# Reading a nanobody's interface with a STAS protein

The surface this nanobody covers centres on a strand at the target's N-terminus and takes in nearby loops, a second strand and part of a helix. The target is a sulfate transporter/antisigma-factor antagonist STAS protein from Saccharophagus degradans, or possibly one domain of it.

Target sequence: MSQLTVFEVPERFTIAQAQQVYEQLNGLLENNDVENIVLDATDVVKIDAAGLQLLLSFYRTATKFHKPVQWRNPSAELIDSANILGLAAELALDNTVN

Starting nanobody: QVQLQESGGGLVQAGGSLRLSCATSTHLSNFKSVAWFRQAPGKEREFVAVLWIKTGRTDYANSVKNRFTISRDNAKNTVYLQMNSLKPEDTAVYYCAAYDISRRTVIIPRADNWGQGTQVTVSS

The two are predicted to dock like this:
């Protein structure tokens, strides 16, 4: 591993955080030095539908830009919320045990 | 300004060991992570190891995995790099670098604070 970019998903990721997180994640997609992205979800205790849809949009766009995205320590809350909204498979969270 | 000071470098024969220290001017909890990089003459600076302060997680470059260990002593505000089974290709100036706790994103090899470096020379 010669390059590592880690984005810390905020502890609370709801509509209130959506604009700031959106700008930060888009910055990673536009940065030519960023080739692989780790989403660290260790601290996530609250995520709503806006947060999940934003992550899904990011995941899809990163794939189109050939920037693979990996999860690190997805919290039980993140996994549960993704399952409730039917998004776990599309976010690559359906096989993850935290 | 946060200050980082490396020490512990030197000359060692292949197969030997060294421990590098990175003393910081502030409590380690003020950092998201502390990392080691190295730069051999005529080469780009490359990532070696990172310690994520909150979780204790570590990540290593493939070239040093299972030979090098990053660790810390919170009471001394110091991060260590234990280097075992050293090879001539490990010869480089070793730098520590720190990422502020306020950063949501850590992009290796980009860091805001760097030490001055310590020379490690591994003879065959």
């Amino acid at each position: 591993m010669s390059q590592l970019t880690v984005f810390e998903v905020p502890e609370r990721f709801t509509i209130a955080q959506a604009q700031q997180v959106y700008e930060q994640l888009n910055g990673l997609l536009e940065n030519n030095d960023v080739e692989n992205i780790v989403l660290d979800a260790t601290d996530v205790v609250k995520i709503d539908a806006a947060g999940l849809q934003l992550l899904l949009s990011f995941y899809r766009t990163a794939t189109k830009f050939h920037k693979p995205v990996q999860w690190r320590n997805p919290s039980a809350e993140l996994i549960d919320s993704a399952n409730i909204l039917g998004l776990a498979a599309e976010l690559a969270l359906d096989n993850t045990v935290n | 300004q946060v200050q980082l000071q490396e020490s512990g470098g030197g000359l060692v024969q292949a197969g030997g060991s060294l421990r590098l220290s990175c003393a910081t001017s502030t409590h380690l909890s003020n950092f998201k992570s502390v990392a080691w990089f190295r730069q051999a003459p005529g080469k780009e600076r490359e990532f070696v190891a990172v310690l994520w302060i909150k979780t204790g997680r570590t990540d290593y470059a493939n070239s040093v995995k299972n030979r090098f260990t990053i660790s810390r002593d919170n009471a001394k505000n110091t991060v260590y790099l234990q280097m075992n089974s050293l090879k001539p290709e490990d010869t480089a100036v070793y730098y520590c670098a720190a990422y502020d706790i306020s950063r949501r994103t850590v992009i290796i090899p980009r860091a805001d604070n760097w030490g001055q470096g310590t020379q490690v020379t591994v003879s065959s």

All structures and outcomes here are model predictions, untested by experiment. Residues are numbered sequentially along each chain, not by an antibody scheme. Each mutant is made from, and compared with, the best design so far, called the working design.

## Mutant 1: V106T + A111P

In the binder's CDR3, V106 forms a backbone hydrogen bond with target V6, while A111 has no steady contact. What does V106T + A111P do?

Result: The mutant is expected to be a weaker binder. The model cannot place it reliably on the target, and either edit could be responsible.

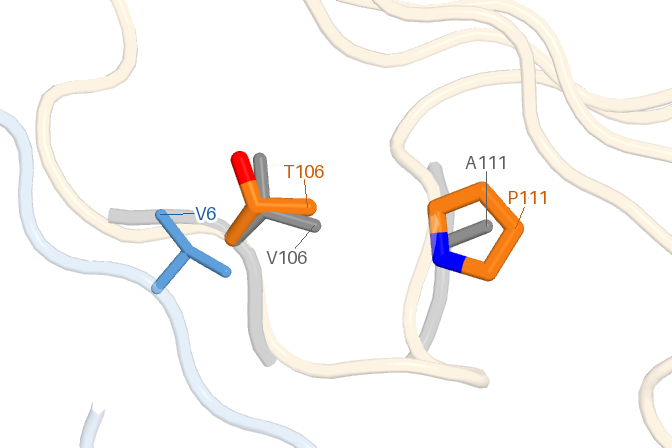
V106T + A111P near target V6, with old side chains gray, new ones orange and target residues blue. Dashes in these pictures mark polar contacts in a single prediction; the text follows the consensus of the predictions, so the two can differ.

## Mutant 2: T105W

CDR3's T105 only grazes target T5, V6, F7 and L28. How does T105W fare?

Result: The predicted effect is negative, and no dependable binding mode emerges. Light contact need not mean spare room, and tryptophan is probably too bulky here.

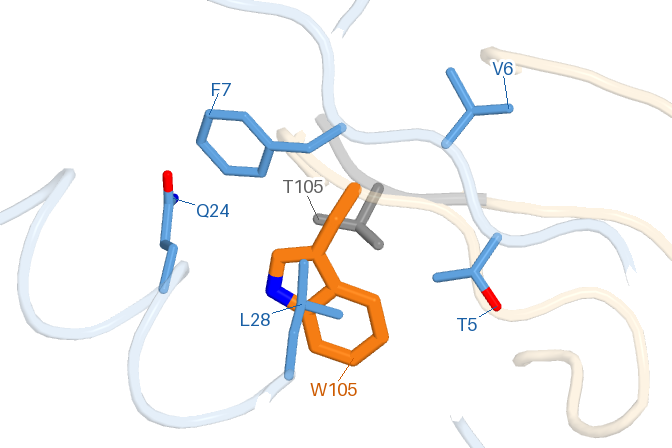
T105W with target T5, V6, F7, Q24 and L28.

## Mutant 3: R110Q

R110, in CDR3, forms a salt bridge with target D33. What follows from the neutral edit R110Q?

Result: The edit is predicted to be harmless but brings no gain, so it is not kept. Q110 makes no steady contact, suggesting that the salt bridge contributes little.

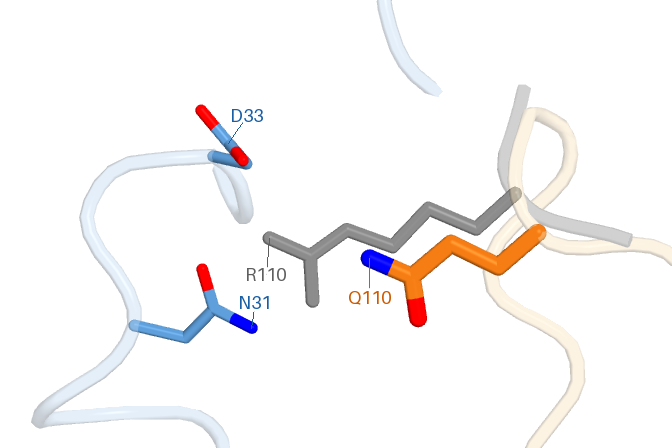
R110Q with target N31 and D33.

## Mutant 4: R57S

CDR2's R57 lies against target R72, although both are positively charged. What is the effect of R57S?

Result: By the model, this mutant is less likely to bind, and its placement is uncertain. Arginines can stack their flat ends together, and that contact may outweigh the repulsion.

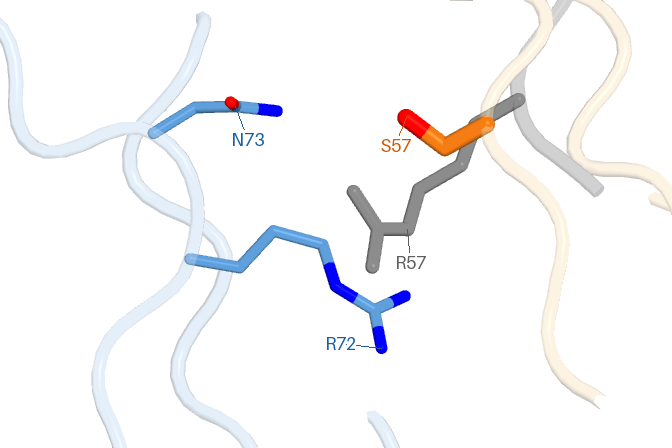
R57S with target R72 and N73.

## Mutant 5: R110H

Binder R110 still pairs with target D33. How does R110H compare?

Result: The predicted effect is neutral, and the working design stays. H110 rests against D33 and hydrogen-bonds to it, apparently an adequate substitute for the salt bridge.

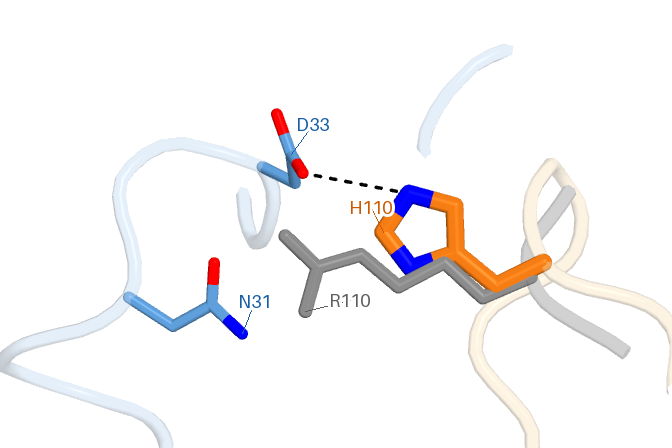
R110H with target N31 and D33.

## Mutant 6: R57K + D59L

In CDR2, R57 contacts target R72, while D59 forms a salt bridge with R72 and touches target M1 and L4. What happens with R57K + D59L?

Result: The pair is predicted to be harmful, leaving the binding mode unresolved. Lysine keeps the charge without arginine's flat end, but this mutant cannot separate the two edits.

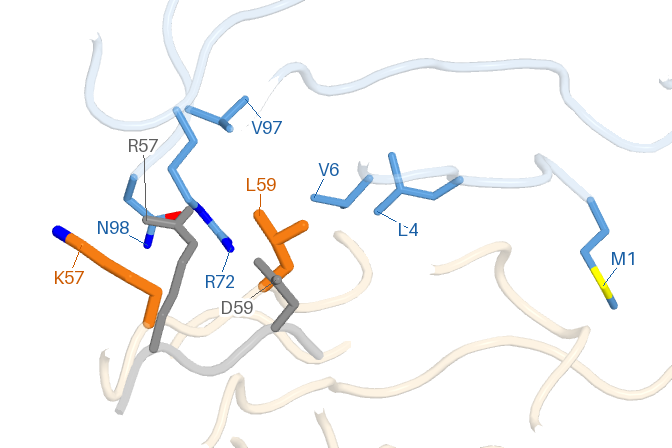
R57K + D59L with target M1, L4, V6, R72, V97 and N98.

## Mutant 7: V106Y

Binder V106 meets target V6 backbone to backbone. What does V106Y change?

Result: A weaker binder is expected, with no trustworthy docking. A large ring may disturb the close approach that backbone pairing needs.

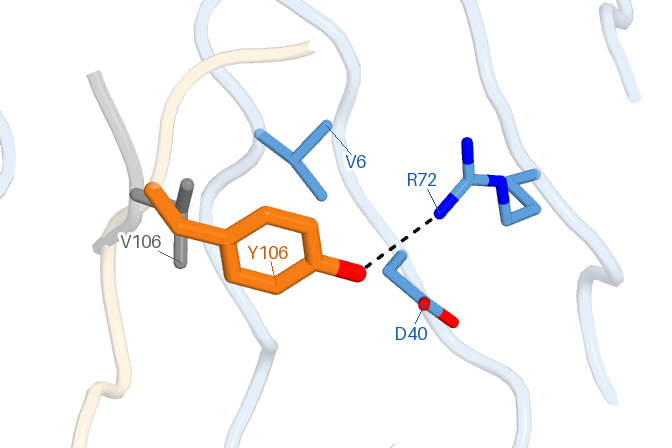
V106Y with target V6, D40 and R72.

## Mutant 8: R104F

CDR3's R104 lies along target F7, E8 and P10, hydrogen-bonding to Q24 and, through its backbone, to E8. How does R104F fare?

Result: The model finds this mutant less likely to bind and cannot settle its position. Phenylalanine presumably lacks the flexible reach and polar tip that suit this mixed surface.

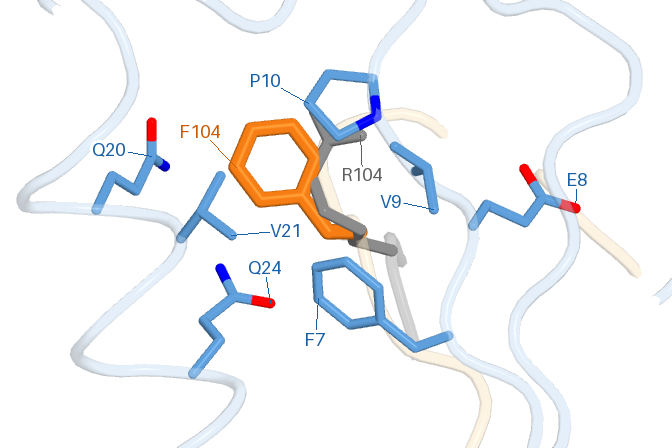
R104F with target F7, E8, V9, P10, Q20, V21 and Q24.

## Mutant 9: I108Y + R110T

CDR3's I108 touches target L4 and pairs with its backbone, while R110 bridges to target D33. What comes of I108Y + R110T?

Result: The predicted effect is negative, with no reliable complex. Since position 110 has tolerated other edits, the bulky tyrosine is the likelier cause, though it is not isolated.

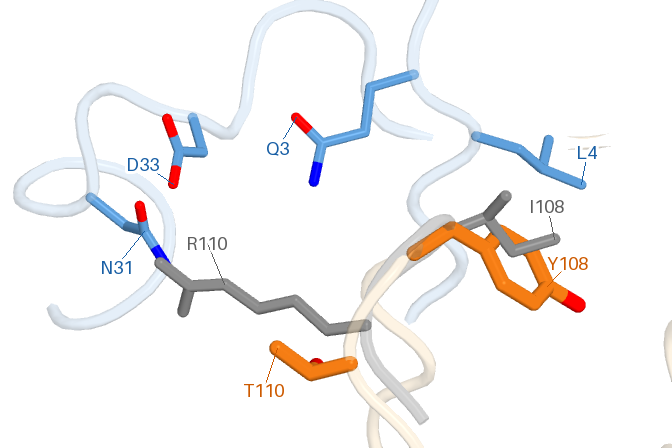
I108Y + R110T with target Q3, L4, N31 and D33.

## Mutant 10: D59L + T105A

Binder D59 contacts target M1, L4 and R72, and T105 brushes the target's first strand and L28. What does D59L + T105A do?

Result: This mutant is expected to be a stronger binder and becomes the working design. L59 sits against target L4, A105 against F7, and binder W52 gains contact with target R72. Better nonpolar packing may outweigh the lost salt bridge, though neither edit can be credited alone here.

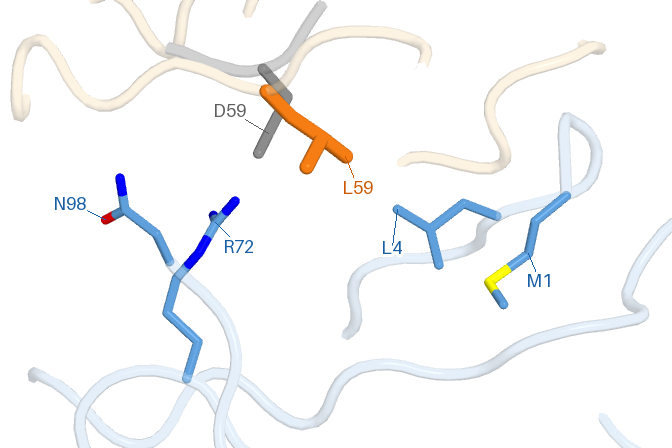
The D59L edit with target M1, L4, R72 and N98.

## Mutant 11: V106T

Binder V106 retains its backbone bond to target V6. What does V106T do by itself?

Result: It is predicted to be very harmful, and the model finds no convincing fit. Threonine has nearly valine's shape, so its hydroxyl is the likely problem. This edit could also account for mutant 1.

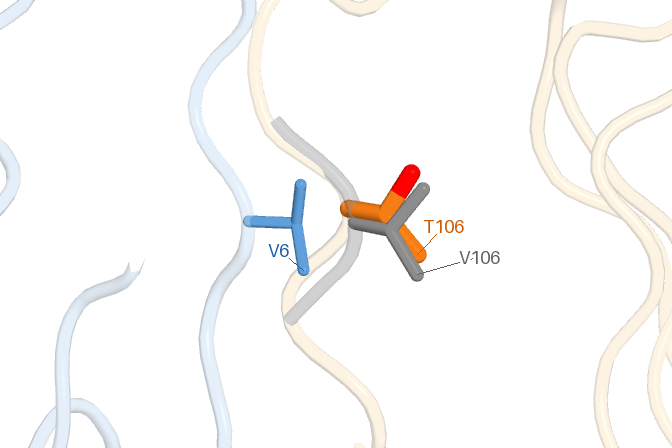
V106T with target V6.

## Mutant 12: K32R + L59R

CDR1's K32 forms a salt bridge with target E8, and L59 touches target L4. How does K32R + L59R compare?

Result: The pair is predicted to be harmless, without improvement, and is not kept. R32 preserves the salt bridge. R59 still touches L4 and hydrogen-bonds to the backbone of target N98, but brings like charge near R72. Binder W52 and R104 add contacts with target L4 and P10, respectively. Gains and costs may cancel.

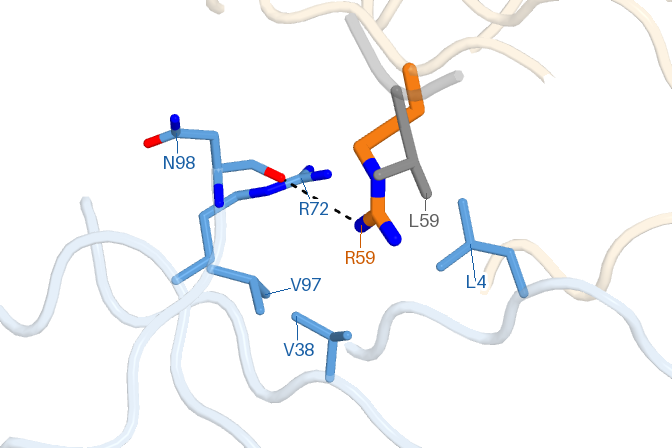
The L59R edit with target L4, V38, R72, V97 and N98.

## Mutant 13: R110Q

Binder R110 rests on target D33 and forms a salt bridge with it. What does R110Q do now that L59 and A105 are present?

Result: This time the predicted effect is positive, and the edit is carried forward. Q110 hydrogen-bonds to D33, and binder P109 gains contact with it too. The contrast with mutant 3 suggests that the earlier edits subtly reposition the loop.

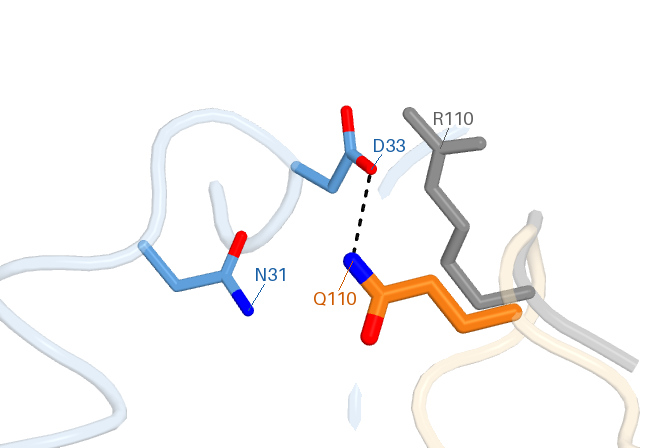
R110Q with target N31 and D33.

## Mutant 14: K54R

CDR2's K54, initially salt-bridged to target D43, hardly reaches it in the working design. What is the effect of K54R?

Result: The mutant is more likely to bind, by the model, and becomes the working design. R54 restores the salt bridge, probably through its longer reach and broader charged tip.

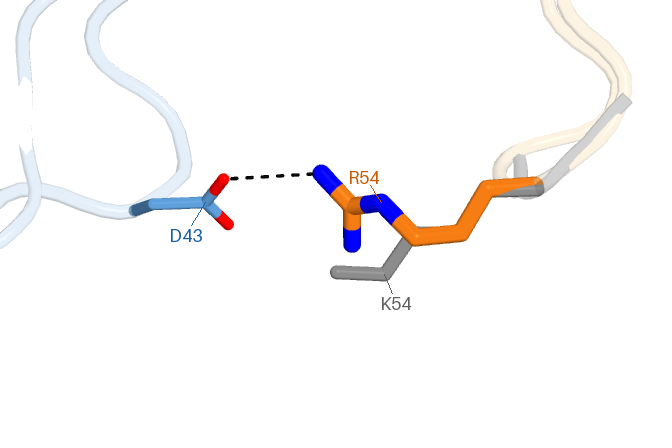
K54R with target D43.

## Mutant 15: A105W

Binder A105 sits against target F7. How does A105W fare?

Result: A much weaker binder is expected, with no credible placement. As in mutant 2, tryptophan seems too large for the space between the target's strand and helix.

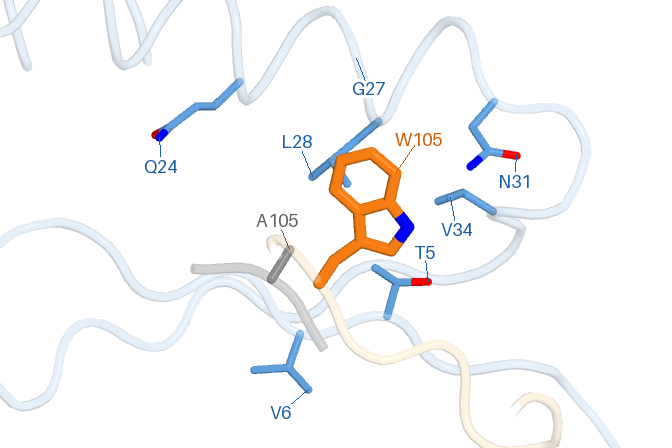
A105W with target T5, V6, Q24, G27, L28, N31 and V34.

## Mutant 16: I108V

Binder I108 contacts target L4 and hydrogen-bonds to its backbone. What follows from I108V, one carbon smaller?

Result: The predicted effect is strongly negative. V108 keeps both interactions, but neighbouring P109 loses contact with target Q3 and D33. Isoleucine may help seat the loop, although the contacts do not fully explain so large a drop.

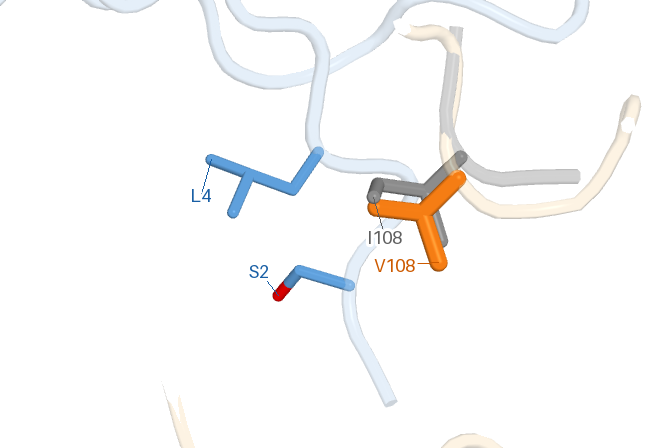
I108V with target S2 and L4.

## Mutant 17: L59D

Binder L59 lies against target L4. What does L59D, restoring the original residue, do?

Result: The reversal is predicted to be harmful and is not kept. D59 touches L4 and regains the R72 salt bridge, while binder R57 hydrogen-bonds to the backbone of target N98. However, binder F47 loses target M1, and W52 loses R72. This isolates a benefit of leucine over aspartate, probably from better surrounding packing.

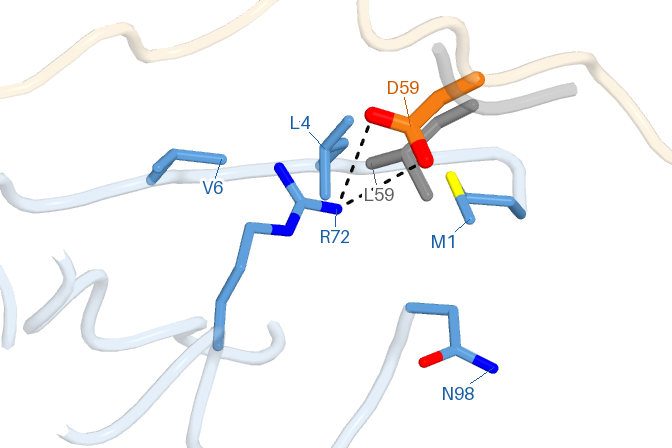
L59D with target M1, L4, V6, R72 and N98.

## The final design

The best design is mutant 14, carrying K54R + D59L + T105A + R110Q. It is expected to be a far stronger binder than the starting nanobody, although confidence in the modelled interface is only moderate.

Final sequence: QVQLQESGGGLVQAGGSLRLSCATSTHLSNFKSVAWFRQAPGKEREFVAVLWIRTGRTLYANSVKNRFTISRDNAKNTVYLQMNSLKPEDTAVYYCAAYDISRRAVIIPQADNWGQGTQVTVSS

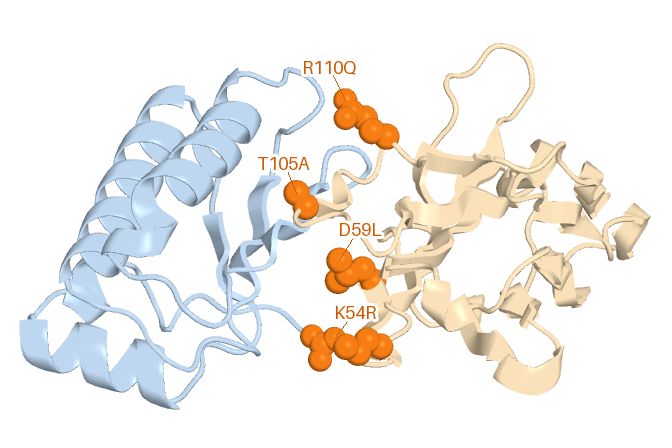
The final complex, with the target pale blue, the binder pale orange and side chains that differ from the start as orange spheres.

## What this target wants

The predictions favor a CDR3 that pairs its backbone with the target's first strand, joining binder R104, V106 and I108 to target E8, V6 and L4. They favor keeping arginine at 104, a small side chain at 105, valine at 106 and isoleucine at 108. Binder I107, never edited, adds contact with target T5, L28 and V34.

Around this core, the model prefers binder arginines at 54 and 57, facing target D43 and R72, and leucine over aspartate at 59, beside target L4. Binder W52 lies against target V6 and R72, and a positive residue at 32 pairs with target E8. Position 110 is more tolerant, with glutamine preferred beside target D33 once L59 and A105 are present.

The edits the predictions disfavor include aromatic rings at 104 through 106, a polar side chain like threonine at 106, and shortening 57 or 108. A salt bridge is not automatically worth keeping: the favored design gains one at 54 and gives up those at 59 and 110.